# Antibody substitutions against a DUF1279 domain-containing protein

The target was a DUF1279 domain-containing protein from Actinomycetota.

Target sequence: MKTPVKPRPNILWRMFVLGGVGSMVAVSVDDNAWEALDEATGGAVDRDTVRATTVGLFGLHLVESLIVWRSARKAGLDRPGKWARAALLWGFPVMRRVRKARRMELAA

Starting antibody Fv, numbered sequentially along its heavy (HC) and light (LC) chains: VH: QVQLQESGPGLVKPSETLSLTCTVSGGSIDNEYYLWTWIRQSPGKGLEWIGHITSSGRTNYNPSLKSRLTISIDTSKTQFSLKLSSVTAADTAIYYCVRVDAETRVAIWGQGTMVTVSS VL: DIQMTQSPSSLSASVGDRVTITCQASQDIDTNLNWYQQKPGKAPKLLIYDASTLQTGVPSRFSGSGSGTDFTFTISSLQPEDIATYFCQHVYAKSKAFGGGTKVEIK

Modelled complex:
Amino acid sequence: MKTPVKPRPNILWRMFVLGGVGSMVAVSVDDNAWEALDEATGGAVDRDTVRATTVGLFGLHLVESLIVWRSARKAGLDRPGKWARAALLWGFPVMRRVRKARRMELAA
Amino acid sequence: QVQLQESGPGLVKPSETLSLTCTVSGGSIDNEYYLWTWIRQSPGKGLEWIGHITSSGRTNYNPSLKSRLTISIDTSKTQFSLKLSSVTAADTAIYYCVRVDAETRVAIWGQGTMVTVSS
Amino acid sequence: DIQMTQSPSSLSASVGDRVTITCQASQDIDTNLNWYQQKPGKAPKLLIYDASTLQTGVPSRFSGSGSGTDFTFTISSLQPEDIATYFCQHVYAKSKAFGGGTKVEIK
């Protein structure tokens, strides 16, 4: 069955996000994960910088989710909430995908 | 330069399947931003968007026709097609194939072909 | 389905006149509306998309406005080459319905 442009990015990107964000959260909140990173990097990485970056990343995903939701809704795409949730989870590639879906939907 | 030409029978009996082919010349059809579109025009209903297909085979159909409608694409032959089953007199129209560029909104239209549904 | 009600169905005007055509959608379509020109024996040509954006190469005497359910197409100074039938079309839903058209003639 053939379907329209979908919100979900490819598996490699999703694995990258899960691994990367998961690691950043773990380092931010779990002392064992932080100590492992600190040891592995020889003290080159600052924990407060990781925490700030992690907070910034969540803020960016929230902003991206709102932009994607508005874009999907304005174009009349099916299920704008699904687009917003995908952007919250997967970030920037969902923005490219919603722009493509919108261009395709609004072309006549 | 790119040209589109509709082909198929001009007369179709009620309850049968209307089948049209659009042949694309002077360009390729594997750009994913192109919408290979069918539109029809009749005195009774005016202009009606039927549906489109992309080079990857993704389709979008007018809900009023969806249950009777199949649009297909053959990239190796640079053709796309329309099949509309169980036709009635209401399906009598001029049928156009159209390439819509979703990025620029520029469209290339075929000349149109008249299809009459009559016993 | 979203219905497009276009009016008038025909009009006759003199060269230089301001011509106004309206379309009403049965539900809110934001700015997702196109205007087309079709000359006799020819396929339709897109003039305006997104309610008010002129397509490349379209003369500035053509304009569009509106959002939601009520839309207006205007020719500021009618020219002889503007004899045609004009159509609106929504592109908000999958039906992509057209209005019934407005035939414009010169007196």

Every structure and binding outcome here came from prediction, not measurement.

## The CDR3 loops and their neighbours

Round 1 combined HC A102M with LC V91I/A93V. HC A102 lay against target R103 and M104, LC V91 against target L106, and LC A93 grazed target E105. In predicted binding, this was neither a gain nor a loss, so the start remained the working design. The antibody sat differently, with HC M102 against target M104 and A108 and both new LC residues making only glancing contact. The shift may have traded one set of nonpolar contacts for another.

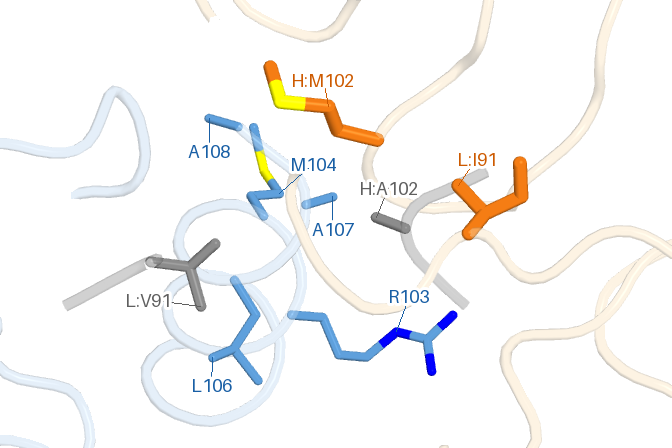
HC A102M and LC V91I near target M104 and L106–A108, with old side chains gray, new ones orange and target residues blue. Throughout, dashed lines are the polar contacts of just the one model drawn; a bond that most other predictions lack is treated as absent in the text.

Round 2 paired HC R58N with LC V91Q, replacing residues that touched target P4 and L106, respectively. Relative to the working design, the pair was predicted to bind worse. No reliable pose emerged, though a polar glutamine may have been a poor partner for leucine.

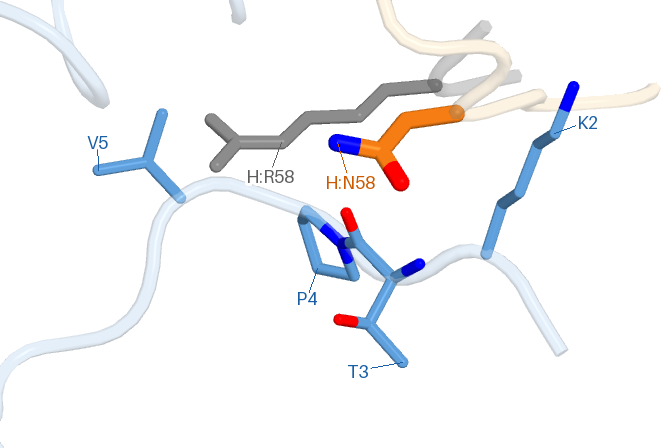
HC R58N, overlaid on the earlier pose, beside target K2–V5.

Round 3 tried HC Y33W with LC N34D. The tyrosine rested on target K100 and R103, while the asparagine brushed target A108. The modelled binder came out looser and was dropped. Its placement was uncertain, leaving no contacts to show which substitution was responsible.

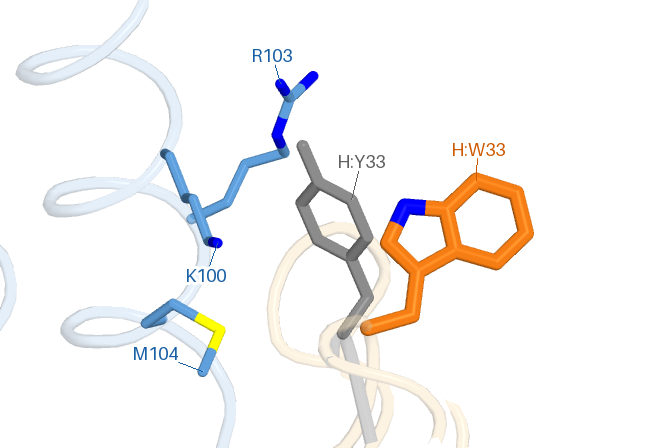
HC Y33W, overlaid on the earlier pose, near target K100, R103 and M104.

Round 4 joined HC R58Y to LC Y92L. The arginine touched target P4, and the tyrosine covered target A75 and G76. In predicted binding this was an improvement, and it became the working design. HC Y58 kept the proline contact, while LC L92 settled on target A75 alone. Elsewhere, HC V100 left target A107, and LC K96 lost its salt bridge to target E105. An aromatic ring suits proline and leucine suits alanine, so either pairing could have outweighed those losses.

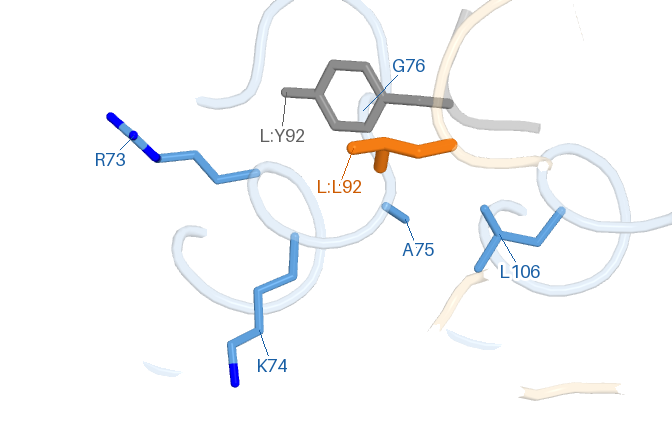
LC Y92L beside target R73–G76 and L106.

## Along the target's C-terminal helix

Round 5 combined HC E103D with LC N32Y/V91T. HC E103 just reached target R103. LC N32 hydrogen-bonded to the target K74 backbone and touched L106, while LC V91 met target L106 and A108. The variant was predicted to bind about the same and was not kept. HC D103 formed salt bridges with target K100 and R103, LC Y32 hydrogen-bonded to target R102, and LC T91 to the target L106 backbone. However, HC E32 lost its bridge to target K100. That loss, plus the cost of stripping water from polar groups, may have cancelled the gains.

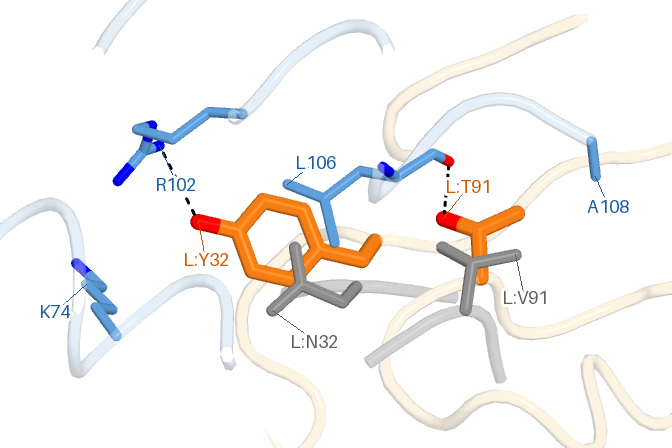
LC N32Y/V91T among target K74, R102, L106 and A108.

Round 6 revisited HC Y33W, now with LC I29V/K94D. HC Y33 touched target K100, LC I29 had no stable contact, and LC K94 skimmed target D78 and E105. The modelled binder came out tighter and became the working design. HC W33 spread across target K100, R103 and M104, LC D94 met target M1, and LC V29 stayed out of steady contact. HC L35 gained target M104, although LC D30 lost a salt bridge to target K74. The broader ring plausibly covered those long side chains better, but given round 3, any benefit depended on the accompanying residues.

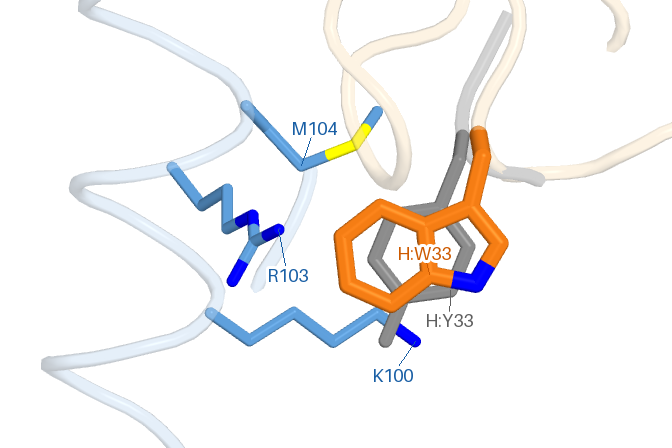
HC Y33W beside target K100, R103 and M104.

## The light-chain loops and CDR-H3

Round 7 enlarged two leucines through HC L35F and LC L92W. The first touched target M104 and A107, the second target A75. In predicted binding, this was a step backward. HC F35 contacted target M104, E105 and A108, while LC W92 moved to target G76 and hydrogen-bonded to the K74 backbone. The contacts did not clearly explain the decline, though the rings may have fitted less comfortably.

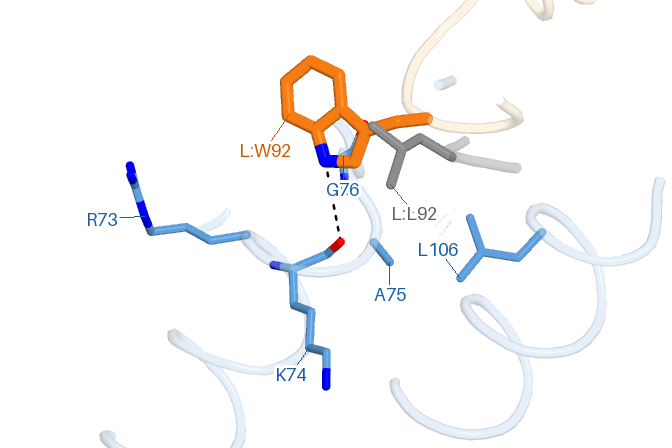
LC L92W beside target R73–G76 and L106.

Round 8 tested LC L92Y/K96I. LC L92 sat on target A75, while LC K96 hydrogen-bonded to the target E105 backbone and leaned on L106. Relative to the working design, the pair was predicted to bind far worse. It could not be placed with confidence. Isoleucine's side chain cannot donate lysine's hydrogen bond, a possible cause, although the restored tyrosine may also have contributed.

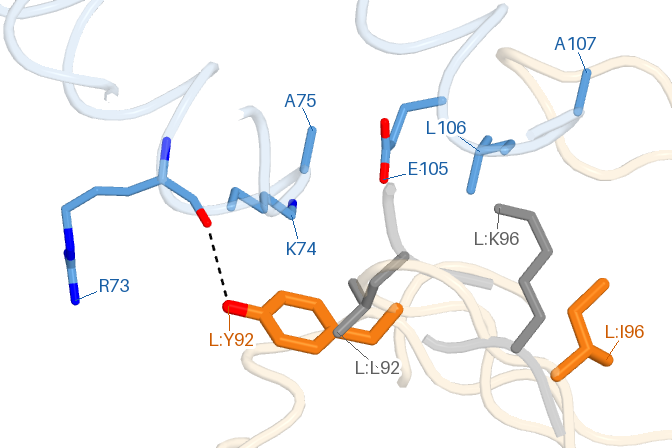
LC L92Y/K96I near target R73–A75 and E105–A107.

Round 9 introduced LC D30Q/D94Q, where the aspartates touched target K74 and M1, respectively. The modelled binder came out looser. Both glutamines made only faint contact, LC Q30 with target R73 and K74 and LC Q94 with target M1. Removing two negative charges may have weakened attraction to this largely basic site.

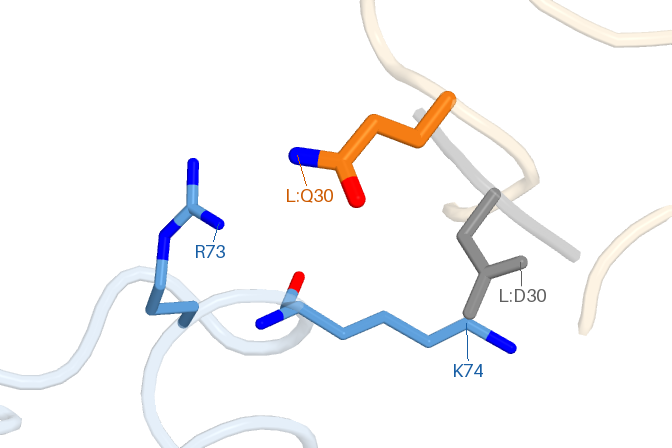
LC D30Q beside target R73 and K74.

Round 10 paired HC E103Y with LC K96A. The glutamate had a backbone hydrogen bond with target R103, and the lysine held target E105 and L106. In predicted binding, this was a large step backward. No dependable pose resulted. Losing the lysine was again a suspect, as was removing an acid near target R103.

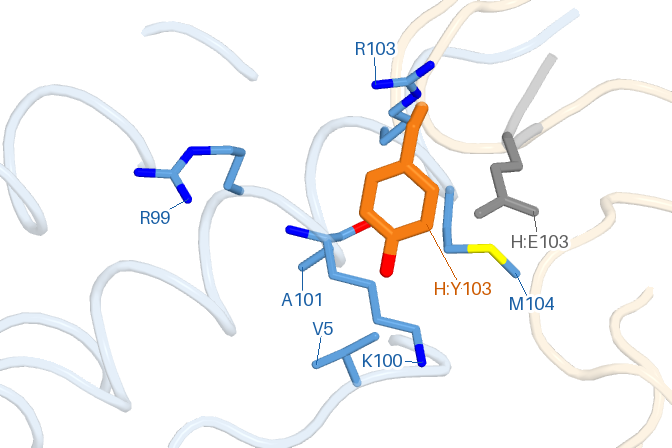
HC E103Y, overlaid on the earlier pose, near target K100, R103 and M104.

Round 11 tried HC A102R with LC L92K. The alanine touched target M104 and hydrogen-bonded through its backbone to target R103, while the leucine met target A75. The pair was predicted to bind far worse than the working design. The complex had no trustworthy arrangement, but the added positive charges could have been repelled near target R103 and K74.

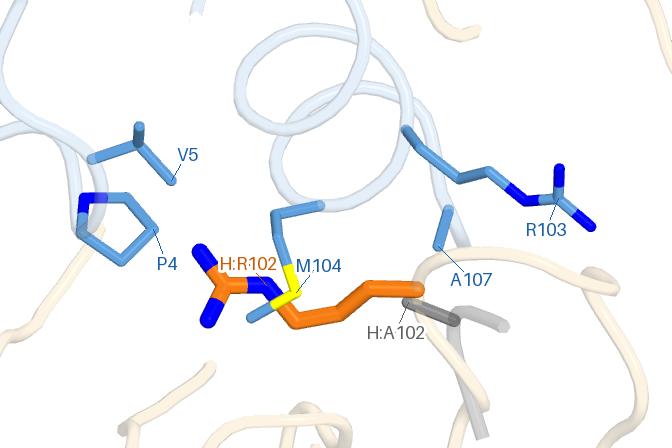
HC A102R, overlaid on the earlier pose, near target R103, M104 and A107.

Round 12 combined HC A102V with LC K96N, changing the alanine at target R103 and M104 and the lysine at target E105 and L106. The modelled binder came out far looser. Its pose was again unresolved. Since methionine at HC 102 had been tolerated, size alone seemed a weak explanation. Valine's branching or the missing lysine was more plausible.

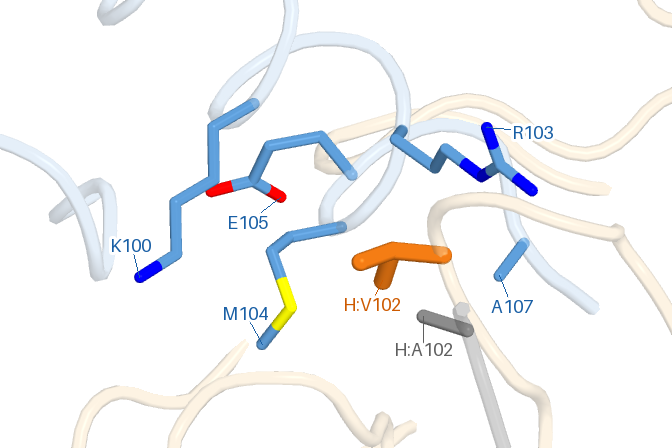
HC A102V, overlaid on the earlier pose, near target R103–E105.

Round 13 tested LC D30W/N32M, whose original residues touched target K74 and L106, respectively. In predicted binding this was a step backward, leaving the round 6 design in place. LC W30 still met target K74, and LC M32 reached target A75, R102, E105 and L106. However, LC K96 lost its hydrogen bond to the target E105 backbone. The wider packing perhaps could not repay that bond and the lost negative charge.

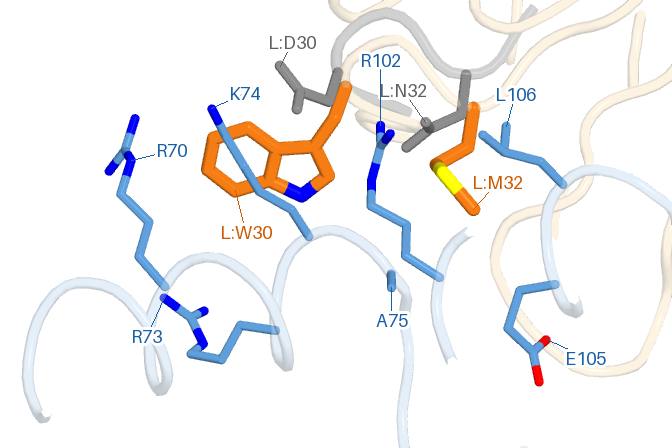
LC D30W/N32M among target K74, A75, R102, E105 and L106.

## CDR-H2 and the target's two ends

Round 14 introduced HC T59N/A107R at positions with no lasting target contact. The pair was predicted to bind better and became the working design. HC R107 hydrogen-bonded to the backbone of target A107, while HC N59 only brushed target K2. HC H52 gained a hydrogen bond to target E105, and HC R105 left the like-charged target R103 to rest on target A107. Arginine's reach, these neighbouring adjustments, or both may have helped.

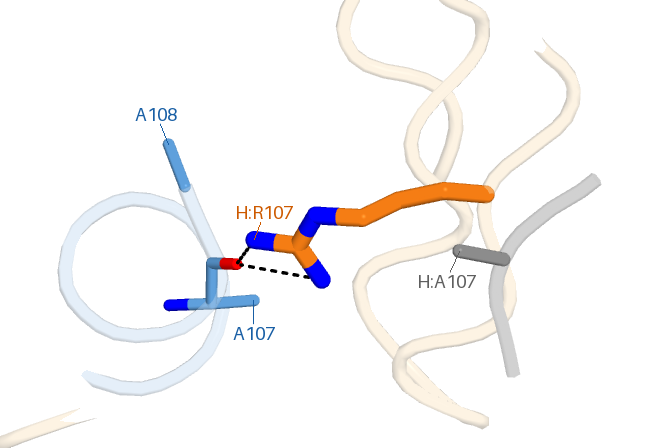
HC A107R beside target A107 and A108.

Round 15 combined HC H52R with LC N32Q/V91N. The histidine hydrogen-bonded to target E105, both LC residues touched target L106, and LC V91 also met target A108. The modelled binder came out far looser. HC R52 formed a salt bridge with target E105, LC Q32 stayed on target L106, and LC N91 bonded to that leucine's backbone. Meanwhile, HC Y58 lost its hold on target E105, and LC A93 its backbone bond to target A75. The new interactions may have displaced a better-fitting network.

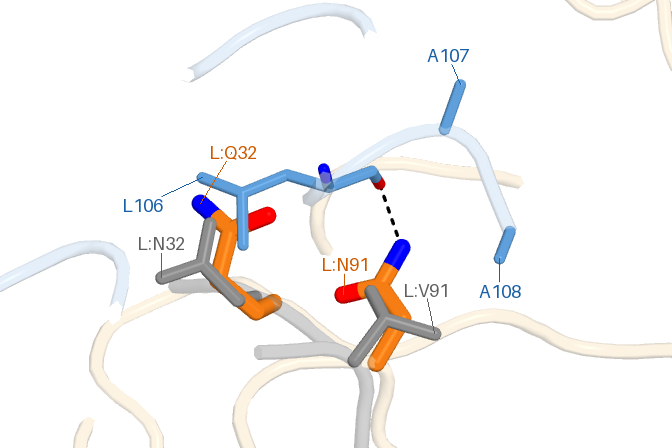
LC N32Q/V91N beside target L106–A108.

Round 16 paired HC Y58F with LC L92F. The tyrosine lay against target K2, T3, P4 and E105 and hydrogen-bonded to that glutamate, while the leucine touched target A75. In predicted binding, this was a large step backward. HC F58 retained target K2–P4 but lost E105, as did HC H52 and N60. LC F92 covered target A75 and G76. The tyrosine hydroxyl may have organized the bonds around the glutamate, although its removal was never tested alone.

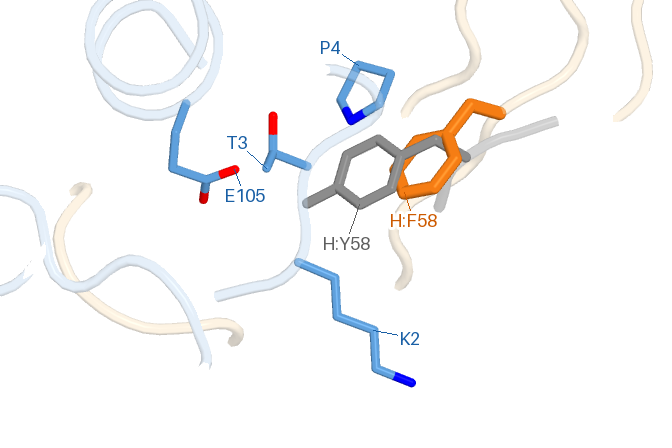
HC Y58F beside target K2–P4 and E105.

## The whole interface

The best design came from round 14 and carried HC Y33W/R58Y/T59N/A107R and LC I29V/Y92L/K94D. It was predicted to bind far better than the start, with moderate confidence in its interface.

Final sequence: VH: QVQLQESGPGLVKPSETLSLTCTVSGGSIDNEWYLWTWIRQSPGKGLEWIGHITSSGYNNYNPSLKSRLTISIDTSKTQFSLKLSSVTAADTAIYYCVRVDAETRVRIWGQGTMVTVSS VL: DIQMTQSPSSLSASVGDRVTITCQASQDVDTNLNWYQQKPGKAPKLLIYDASTLQTGVPSRFSGSGSGTDFTFTISSLQPEDIATYFCQHVLADSKAFGGGTKVEIK

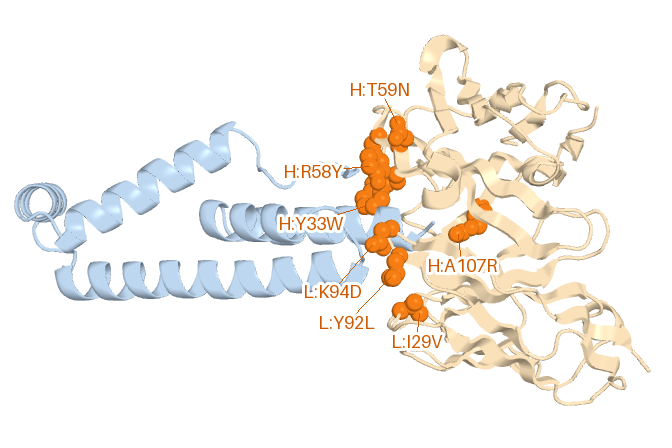
The final complex, with the target pale blue, the binder pale orange and side chains changed from the start as orange spheres.

Because substitutions always came in groups, preferences at single positions remained inferences. The predictions favored hydrogen-bond donors around target E105, supplied by HC H52, Y58 and N60 and LC K96. Along the same helix, they favored a broad aromatic at HC 33 over target K100, R103 and M104, modest nonpolar residues at HC 35 and LC 91, and a long donor at HC 107 reaching the target backbone. Near target K74–G76, they favored leucine at LC 92 and acids at LC 30 and 94.

The predictions went against variants that replaced LC K96, removed the HC Y58 hydroxyl, put an aromatic or lysine at LC 92, or placed arginine at HC 52 or 102. Extra contacts did not improve predicted binding when they came at the expense of hydrogen bonds to target E105.